Side-chain preferences of a nanobody modelled against a BTB domain-containing protein

The starting design was a 113-residue nanobody (VHH) that rested its CDR2 and CDR3 against helices and loops of a BTB domain-containing protein from Acanthomorphata. All structures and binding effects described here were computed and are not experimental findings.

Target sequence: MLNLNQTDDNSNPIQDPVSLNVGGEIYTTTLDTLTRCRDSMLGAMFTGQIPVLRDNRGNVFIDRDGKVFRYILNFLRSSSLDLPDDFSELALLRQEADFFQIHPLLEQIHRYEATMPLCLKRGPLGAMIIANFDSKVCVIRF

Starting design: DVQLQASGGGSVQAGGSLRLSCVASQNLSDFPSMGWYRQVPGSQRERVALINSRFILYAGSVEGRFTISRDNAKNSIYLQMNNLKPEDSAVYYCRAFSDDYYWGQGTQVTVSS

The predicted pose of the binder on its target:
Amino acid sequence: MLNLNQTDDNSNPIQDPVSLNVGGEIYTTTLDTLTRCRDSMLGAMFTGQIPVLRDNRGNVFIDRDGKVFRYILNFLRSSSLDLPDDFSELALLRQEADFFQIHPLLEQIHRYEATMPLCLKRGPLGAMIIANFDSKVCVIRF
Amino acid sequence: DVQLQASGGGSVQAGGSLRLSCVASQNLSDFPSMGWYRQVPGSQRERVALINSRFILYAGSVEGRFTISRDNAKNSIYLQMNNLKPEDSAVYYCRAFSDDYYWGQGTQVTVSS
Repeated sequence: MLNLNQTDDNSNPIQDPVSLNVGGEIYTTTLDTLTRCRDSMLGAMFTGQIPVLRDNRGNVFIDRDGKVFRYILNFLRSSSLDLPDDFSELALLRQEADFFQIHPLLEQIHRYEATMPLCLKRGPLGAMIIANFDSKVCVIRF
Repeated sequence: DVQLQASGGGSVQAGGSLRLSCVASQNLSDFPSMGWYRQVPGSQRERVALINSRFILYAGSVEGRFTISRDNAKNSIYLQMNNLKPEDSAVYYCRAFSDDYYWGQGTQVTVSS
């Protein structure tokens, strides 16, 4: 449990555009985007309730996986979980959404998982299974 | 249907204490985030305290005086309010999040000087 009442965080107020360093990946966005989910860790950080770290270049630093953070940020921008068809990092994305406590995103990931077909596991021979009749059909090859 | 029943409000003199309770109709494990909000007439509800699996947040005006807690066995969250001030007078609401936000009935807290 974090102690959130102790910070000397106003040497420089955070202003748009906000530059983030997430695990070495640089993102540029707005305070409005970052605080879209006010009850999230990002919402708390960028409304001054949780102290922020900075890297040597002055970016707000977040010691988390930077590559899946783009999907977190895109969700905050659009309120929609949009993943590429071959997205393979869903478990990691769920872990990061949980870390940031972005509950609307966790709900959409849960719904995505609940409707995700038990379909193609690409083996060496390309074996596939049809698993979802609600919105997608996967091709079986024997 | 989710129901939240808040209780424990009342009148107290400044410097006193009150403990609010909020009982959920479902297991608390179904609610990843819960919190307490308060409202005075003519104002928006403001967050007083929030608890989830990663952190607890307090409004700056109550930090150090109020404590939020969960008791999964009693299906309840609590707000222990110490060193109460007249500006803490408000209707207090509990809120839970699962797939949507759910609000309890308010409980009035009145602090006299």

Residues are numbered sequentially along each chain, without an antibody numbering scheme. In CDR2, the binder's N52 and S53 hydrogen-bonded to target Q101, R54 formed a salt bridge with target D98, and F55 and L57 lay against target M41 and A44, respectively. The binder's R47 and R95 paired with target D39, while its S33 and F97 met target H103. Each mutant was made from, and compared with, the best design so far, called the incumbent.

Predicted affinity for the target after S33K/L50F was sharply reduced, and the mutant could not be placed reliably. Binder S33 in CDR1 had rested against target H103, and L50 in CDR2 against target D39. Both replacements were larger and may have crowded the interface, although their effects could not be separated.

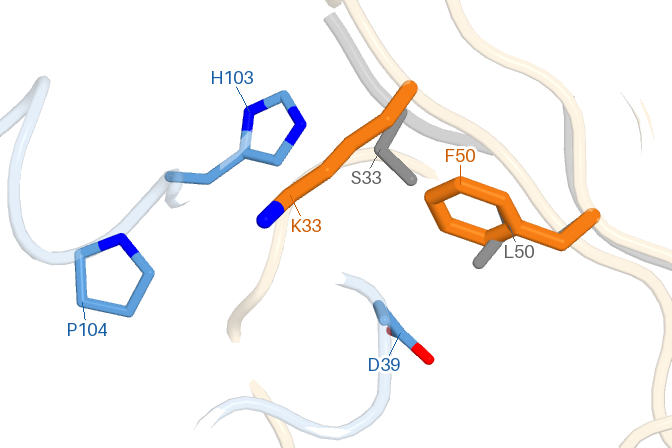
S33K/L50F laid onto the earlier pose near target D39, H103 and P104, with old side chains gray, new ones orange and target residues blue. Each close-up shows one of several predicted models, with close polar atoms joined by dashes; only those that persist from model to model count as bonds in the text.

For the S98Y/D99Y mutant, the computed strength of binding grew. Both CDR3 positions had only grazed target E107. The new Y98 made no lasting contact, but Y99 lay against target H110, and the binder's Y101 gained a hydrogen bond to target H103. Exchanging an acid near a glutamate for an aromatic ring beside a histidine plausibly helped. This mutant became the incumbent.

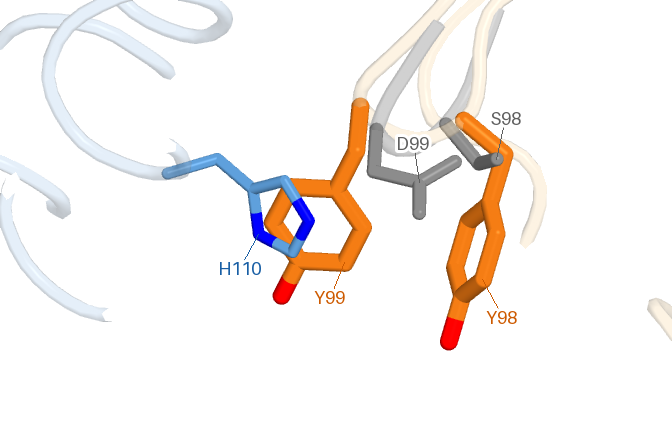
S98Y/D99Y with target H110, the old binder laid onto the new pose.

With N52D/F55I in place, the binder was predicted to fall far below the incumbent and had no dependable placement. N52 had hydrogen-bonded to target Q101, and F55 had nestled among target residues including S40, M41 and Q101. Aspartate lacks the amide's hydrogen-bond donor and isoleucine lacks the ring's broad face, so either could have unsettled CDR2.

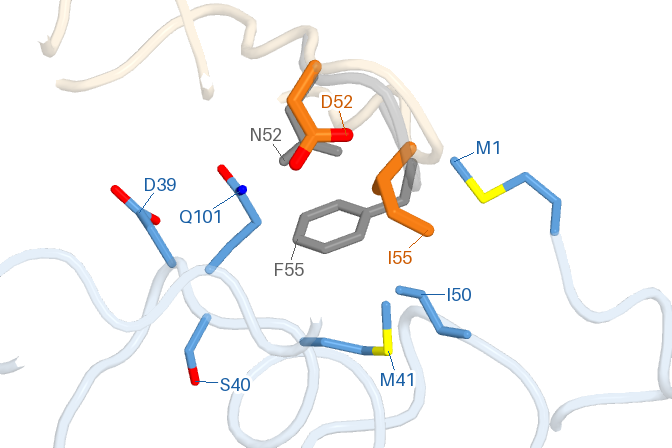
N52D/F55I laid onto the earlier pose near target S40, M41 and Q101.

Modelled affinity after P32Y/N52L/Y58M was reduced. Y32 in CDR1 reached target D98 and L106, while position 58 stayed marginal beside target Q49. L52 still touched target Q101 but could not hydrogen-bond to it, and the binder's R54 and F55 lost contact with target M41 and Q101, respectively. The weakening of CDR2 may have outweighed the gains elsewhere.

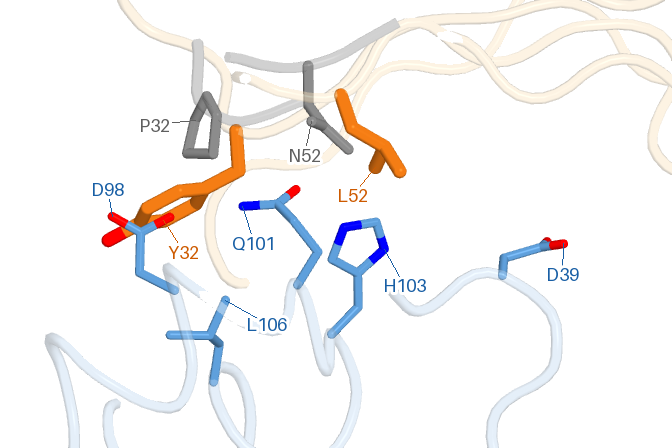
P32Y/N52L with target D98, Q101, H103 and L106.

For the P32T/R95S mutant, binding was predicted to strengthen. The binder's P32 had only brushed target D98, whereas the threonine, a small side chain with a hydroxyl, hydrogen-bonded to it. Position 95 in CDR3 gave up only a faint contact with target H103. Binder S33 also gained a hydrogen bond to target H103, and Y99 reached target L106. Neither edit was isolated, and both passed into the new incumbent.

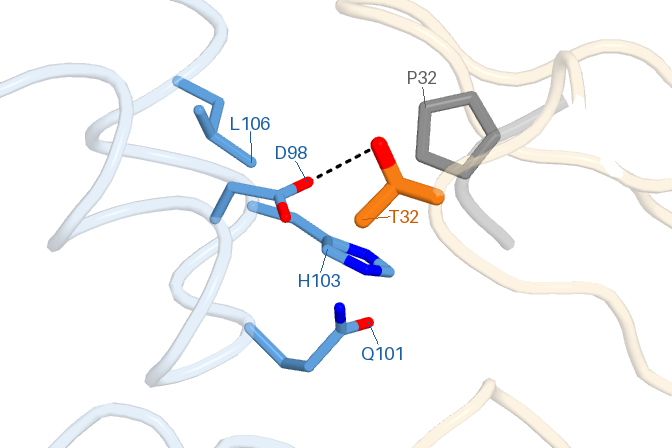
P32T with target D98, Q101, H103 and L106.

With L28I/F97Y in place, the binder appeared in the model to underperform the incumbent. Position 28 stayed clear of the target. F97 in CDR3 had lain across target H103, L106 and E107; the tyrosine added a hydrogen bond to E107 but left L106, as did the binder's Y99. Binder S33 lost its hydrogen bond as well. The new polar contact perhaps came at the expense of hydrophobic fit.

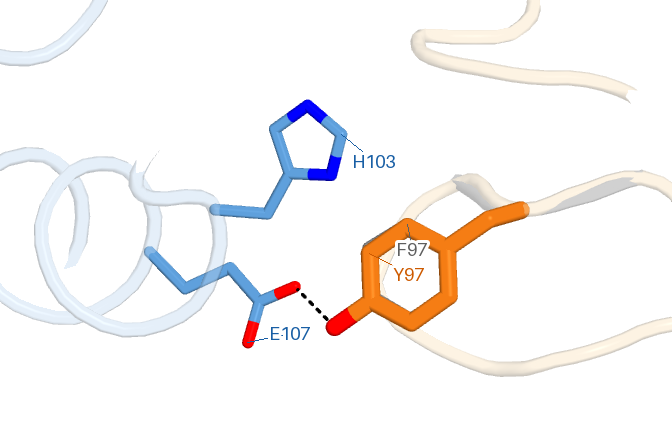
F97Y with target H103 and E107, the old binder laid onto the new pose.

Computed affinity after F31I/S95R/D100T was improved. The binder's D100 had held a negative charge close to target E107, and threonine replaced this repulsion with a hydrogen bond. That was the likeliest explanation, since position 31 made no lasting contact and the restored R95 only skimmed target H103. The gain came despite losing the contacts of binder S33 with target H103 (its hydrogen bond) and Y99 with target L106. All three edits were carried forward.

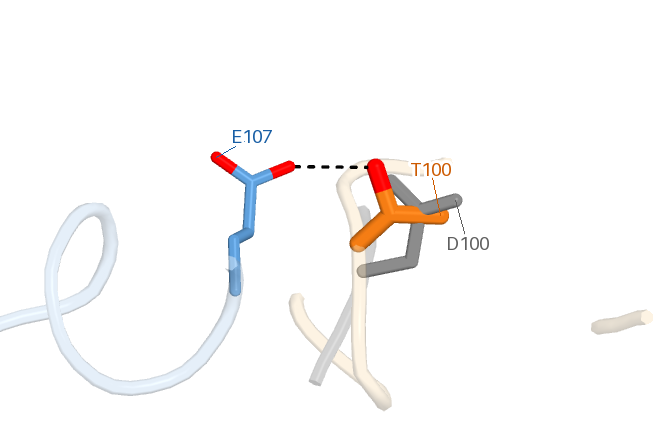
D100T with target E107.

For the S33Y/Y99R mutant, predicted binding weakened greatly, and its position on the target became uncertain. The small binder S33 had sat at the edge of target Q101 and H103, where a tyrosine might not fit. Arginine at 99 meanwhile removed the ring that had met target H110.

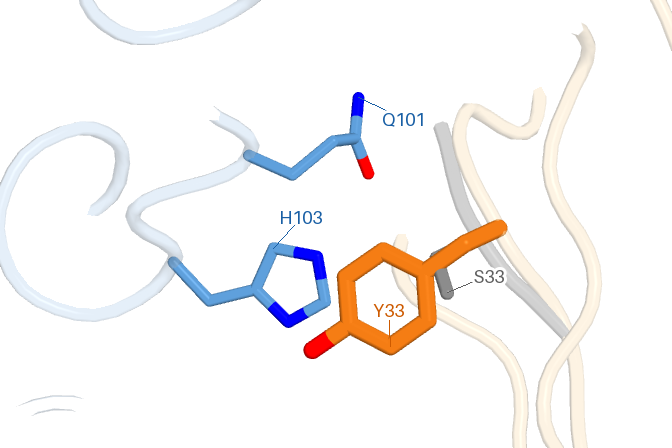
S33Y laid onto the earlier pose near target Q101 and H103.

With L50P/R54G/F55L in place, the binder was expected to bind far more weakly than the incumbent, and no trustworthy arrangement emerged. R54 had paired with target D98, lain along target M41 and F99, and made a backbone hydrogen bond to target L2. Glycine removed that side chain, leucine reduced the neighbouring F55, and proline may have distorted the backbone beside target D39.

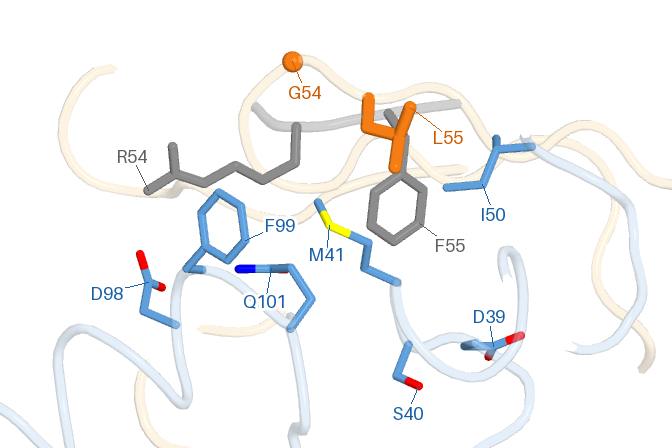
R54G/F55L with target M41, D98, F99 and Q101.

Predicted affinity after R54T/I56M/F97Y was greatly reduced, with no well-defined binding position. I56 had made no lasting contact in the incumbent. Threonine at 54 offered neither the reach nor the charge to pair with target D98, and F97Y had already featured in a weaker mutant, so both CDR2 and CDR3 may have suffered.

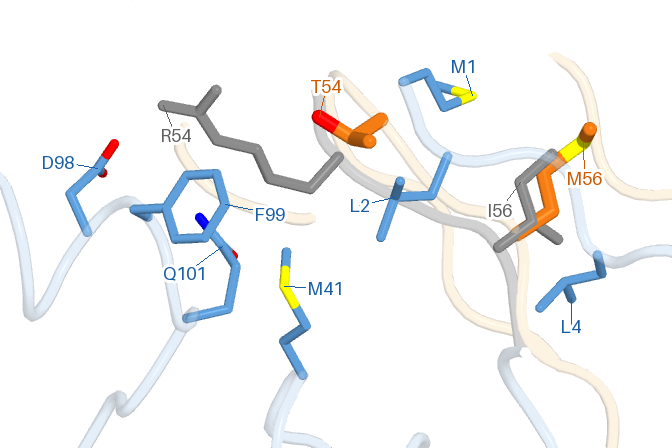
R54T/I56M laid onto the earlier pose near target L2, M41, D98 and F99.

For the S29D/D30S/R54V mutant, the modelled strength of binding shrank. Both CDR1 positions stayed away from the target. V54 kept the hydrophobic contact with target M41 and F99 but lost the salt bridge to target D98 and the backbone bond to target L2. This suggested that arginine served through both its aliphatic stem and its charged tip, and that valine replaced only the former.

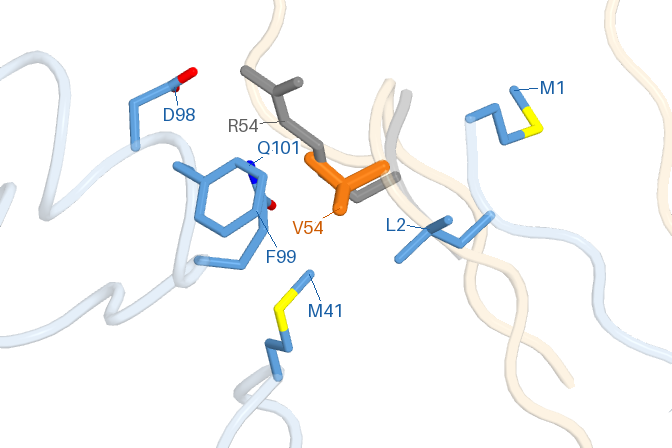
R54V with target L2, M41, D98 and F99.

With F55Q/Y101F in place, the binder was predicted to trail the incumbent by a wide margin and could not be positioned with confidence. Glutamine put a polar group where the F55 ring had met target S40, M41 and Q101. Phenylalanine at 101 in CDR3 kept a ring but lacked the hydroxyl for hydrogen bonding to target H103. Either loss could have been responsible.

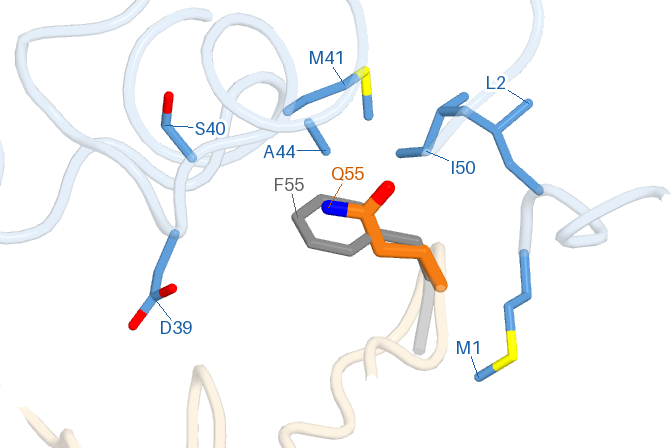
F55Q laid onto the earlier pose near target S40, M41 and A44.

Expected affinity after L57A/R95S was much reduced. The binder's L57 had spanned target D39, A44 and Q49, whereas alanine only grazed Q49. New contacts from binder Y37 to target D39 and from F55 to target A44 did not compensate. Because R95S had earlier been part of an improvement, the loss of leucine's hydrophobic bulk was the more probable cause.

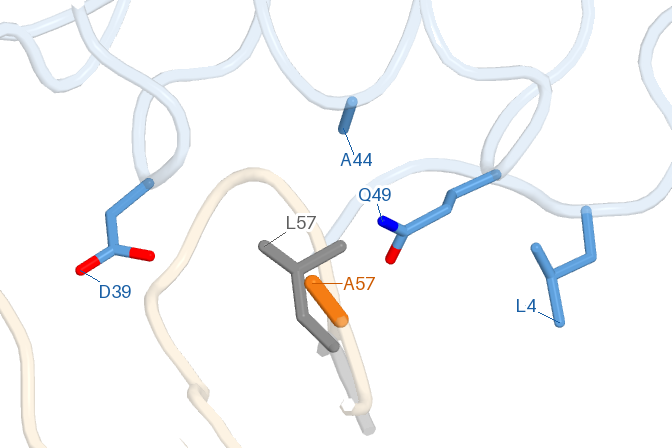
L57A with target L4, D39, A44 and Q49.

For the S33T/I51V/Y101F mutant, computed binding weakened severely, leaving no credible placement. The edits were all conservative, and binder S33 and I51 had made little or no contact. The recurrence of Y101F in a large loss pointed to its hydrogen bond with target H103, although crowding at 33 or altered internal packing at 51 could not be excluded.

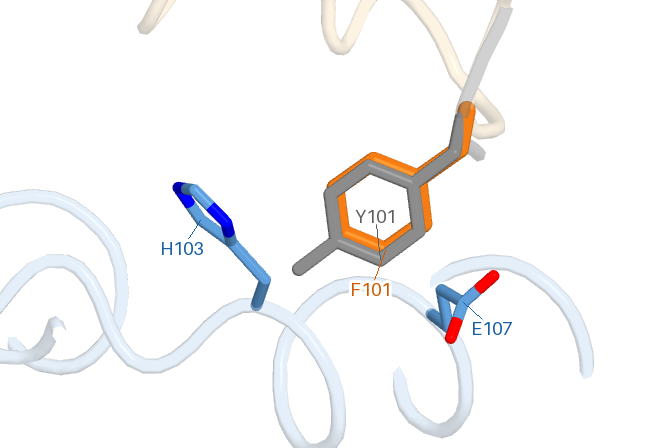
Y101F laid onto the earlier pose near target H103 and E107.

With F55S/Y99I in place, the binder appeared in the model to be far inferior to the incumbent, and its placement was unresolved. Both edits removed aromatic rings, one from beside target M41 and the other from target H110. Serine was probably too small and polar to fill the space left by F55, but the change at 99 could also have contributed.

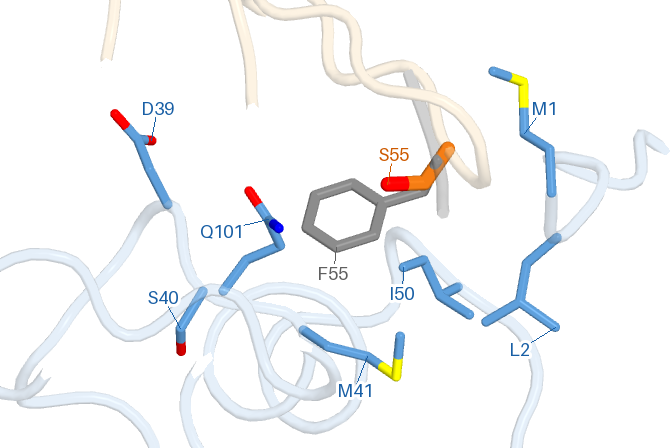
F55S laid onto the earlier pose near target S40, M41 and Q101.

Modelled affinity after N52S/Y101Q was markedly reduced. The shorter S52 still touched target Q101 but no longer hydrogen-bonded to it. The glutamine at binder position 101 left target H103 and made a backbone hydrogen bond with target E107. Binder S33 and R95 formed hydrogen bonds to H103 instead, but these apparently could not make up for the lost tyrosine and asparagine.

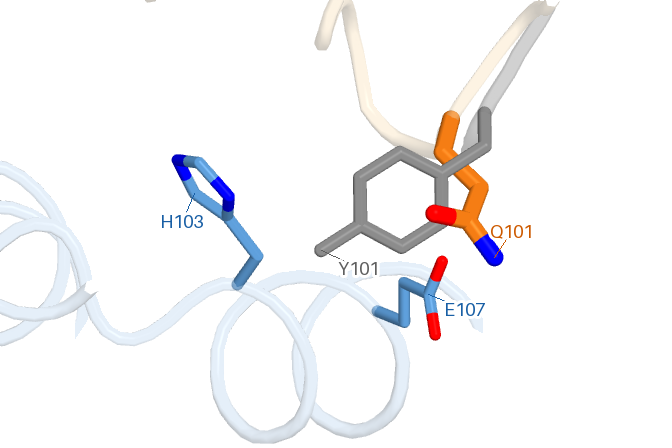
Y101Q with target H103 and E107.

For the T32R/F97I mutant, the predicted strength of binding fell steeply. Binder T32 had by then become peripheral, and arginine there added a salt bridge to target D98 and contact with target H103 and L106. I97, however, kept only H103, and the hydrogen bonds from binder T100 to target E107 and from Y101 to target H103 disappeared. The flat ring of F97 may therefore have helped hold CDR3 in position.

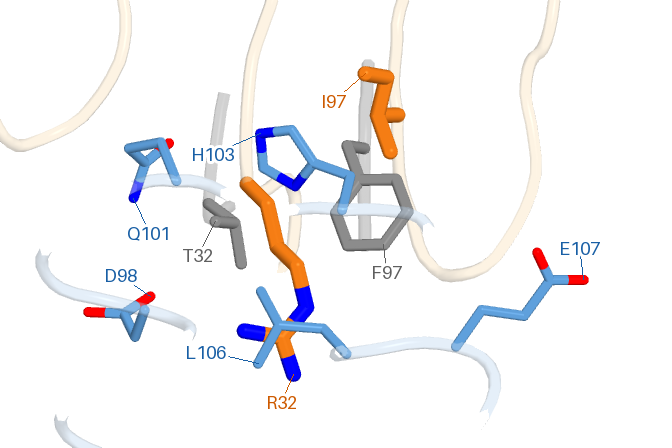
T32R/F97I with target D98, H103, L106 and E107.

With R54D/L57K in place, the binder was predicted to underperform the incumbent badly, and the model gave no reliable complex. Aspartate at 54 would turn the attraction to target D98 into repulsion, while lysine at 57 would bring a charge to where leucine had covered target A44. Both were plausible causes.

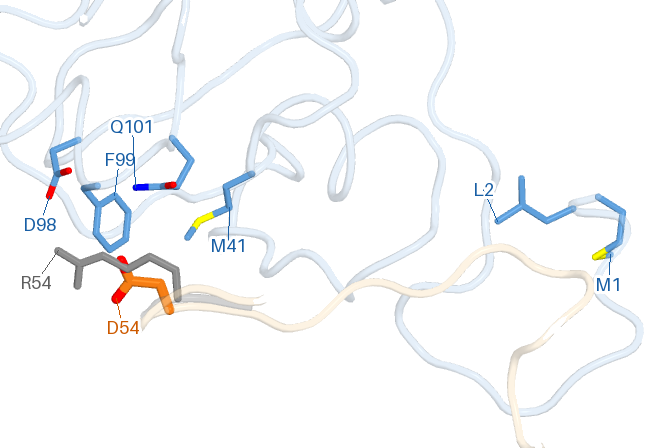
R54D with target M41, D98, F99 and Q101.

The best design overall was thus the incumbent established by F31I/S95R/D100T. It differed from the start by F31I/P32T/S98Y/D99Y/D100T, was predicted to bind far better, and had a confidently modelled interface.

Final design: DVQLQASGGGSVQAGGSLRLSCVASQNLSDITSMGWYRQVPGSQRERVALINSRFILYAGSVEGRFTISRDNAKNSIYLQMNNLKPEDSAVYYCRAFYYTYYWGQGTQVTVSS

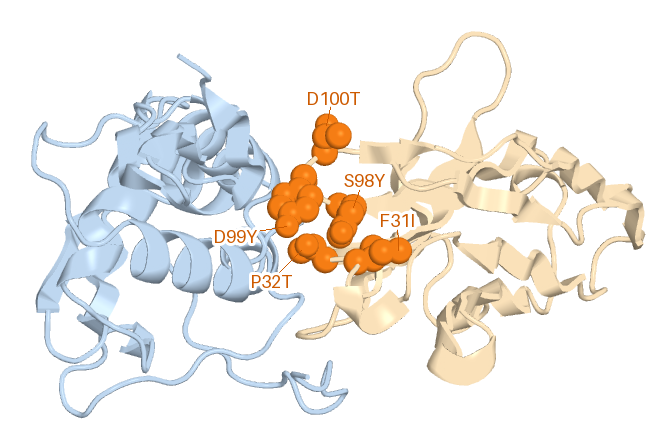
The final complex, with the target pale blue, the binder pale orange and the side chains that differ from the start as orange spheres.

Since edits always came in groups, the preferences of individual positions remained inferences. In CDR2, the predictions favored an asparagine at 52 to hydrogen-bond with target Q101, an arginine at 54 to cross target M41 and F99 and pair with D98, a phenylalanine at 55 against target M41, and a leucine at 57 over target A44. Binder R47 and L50 attended target D39. In CDR3, they favored aromatic rings along the target helix running from H103 to H110: phenylalanine at 97, tyrosine at 99, and a tyrosine at 101 able to hydrogen-bond to H103. A neutral hydrogen-bonding residue at 100 suited target E107, and small residues were preferred at 32 and 33.

The predictions disfavored acidic side chains facing target D98 or E107, smaller or polar replacements at binder positions 55 and 57, and loss of the hydroxyl at 101. They also gave no reason to pursue a new hydrogen bond or salt bridge at the cost of these established contacts.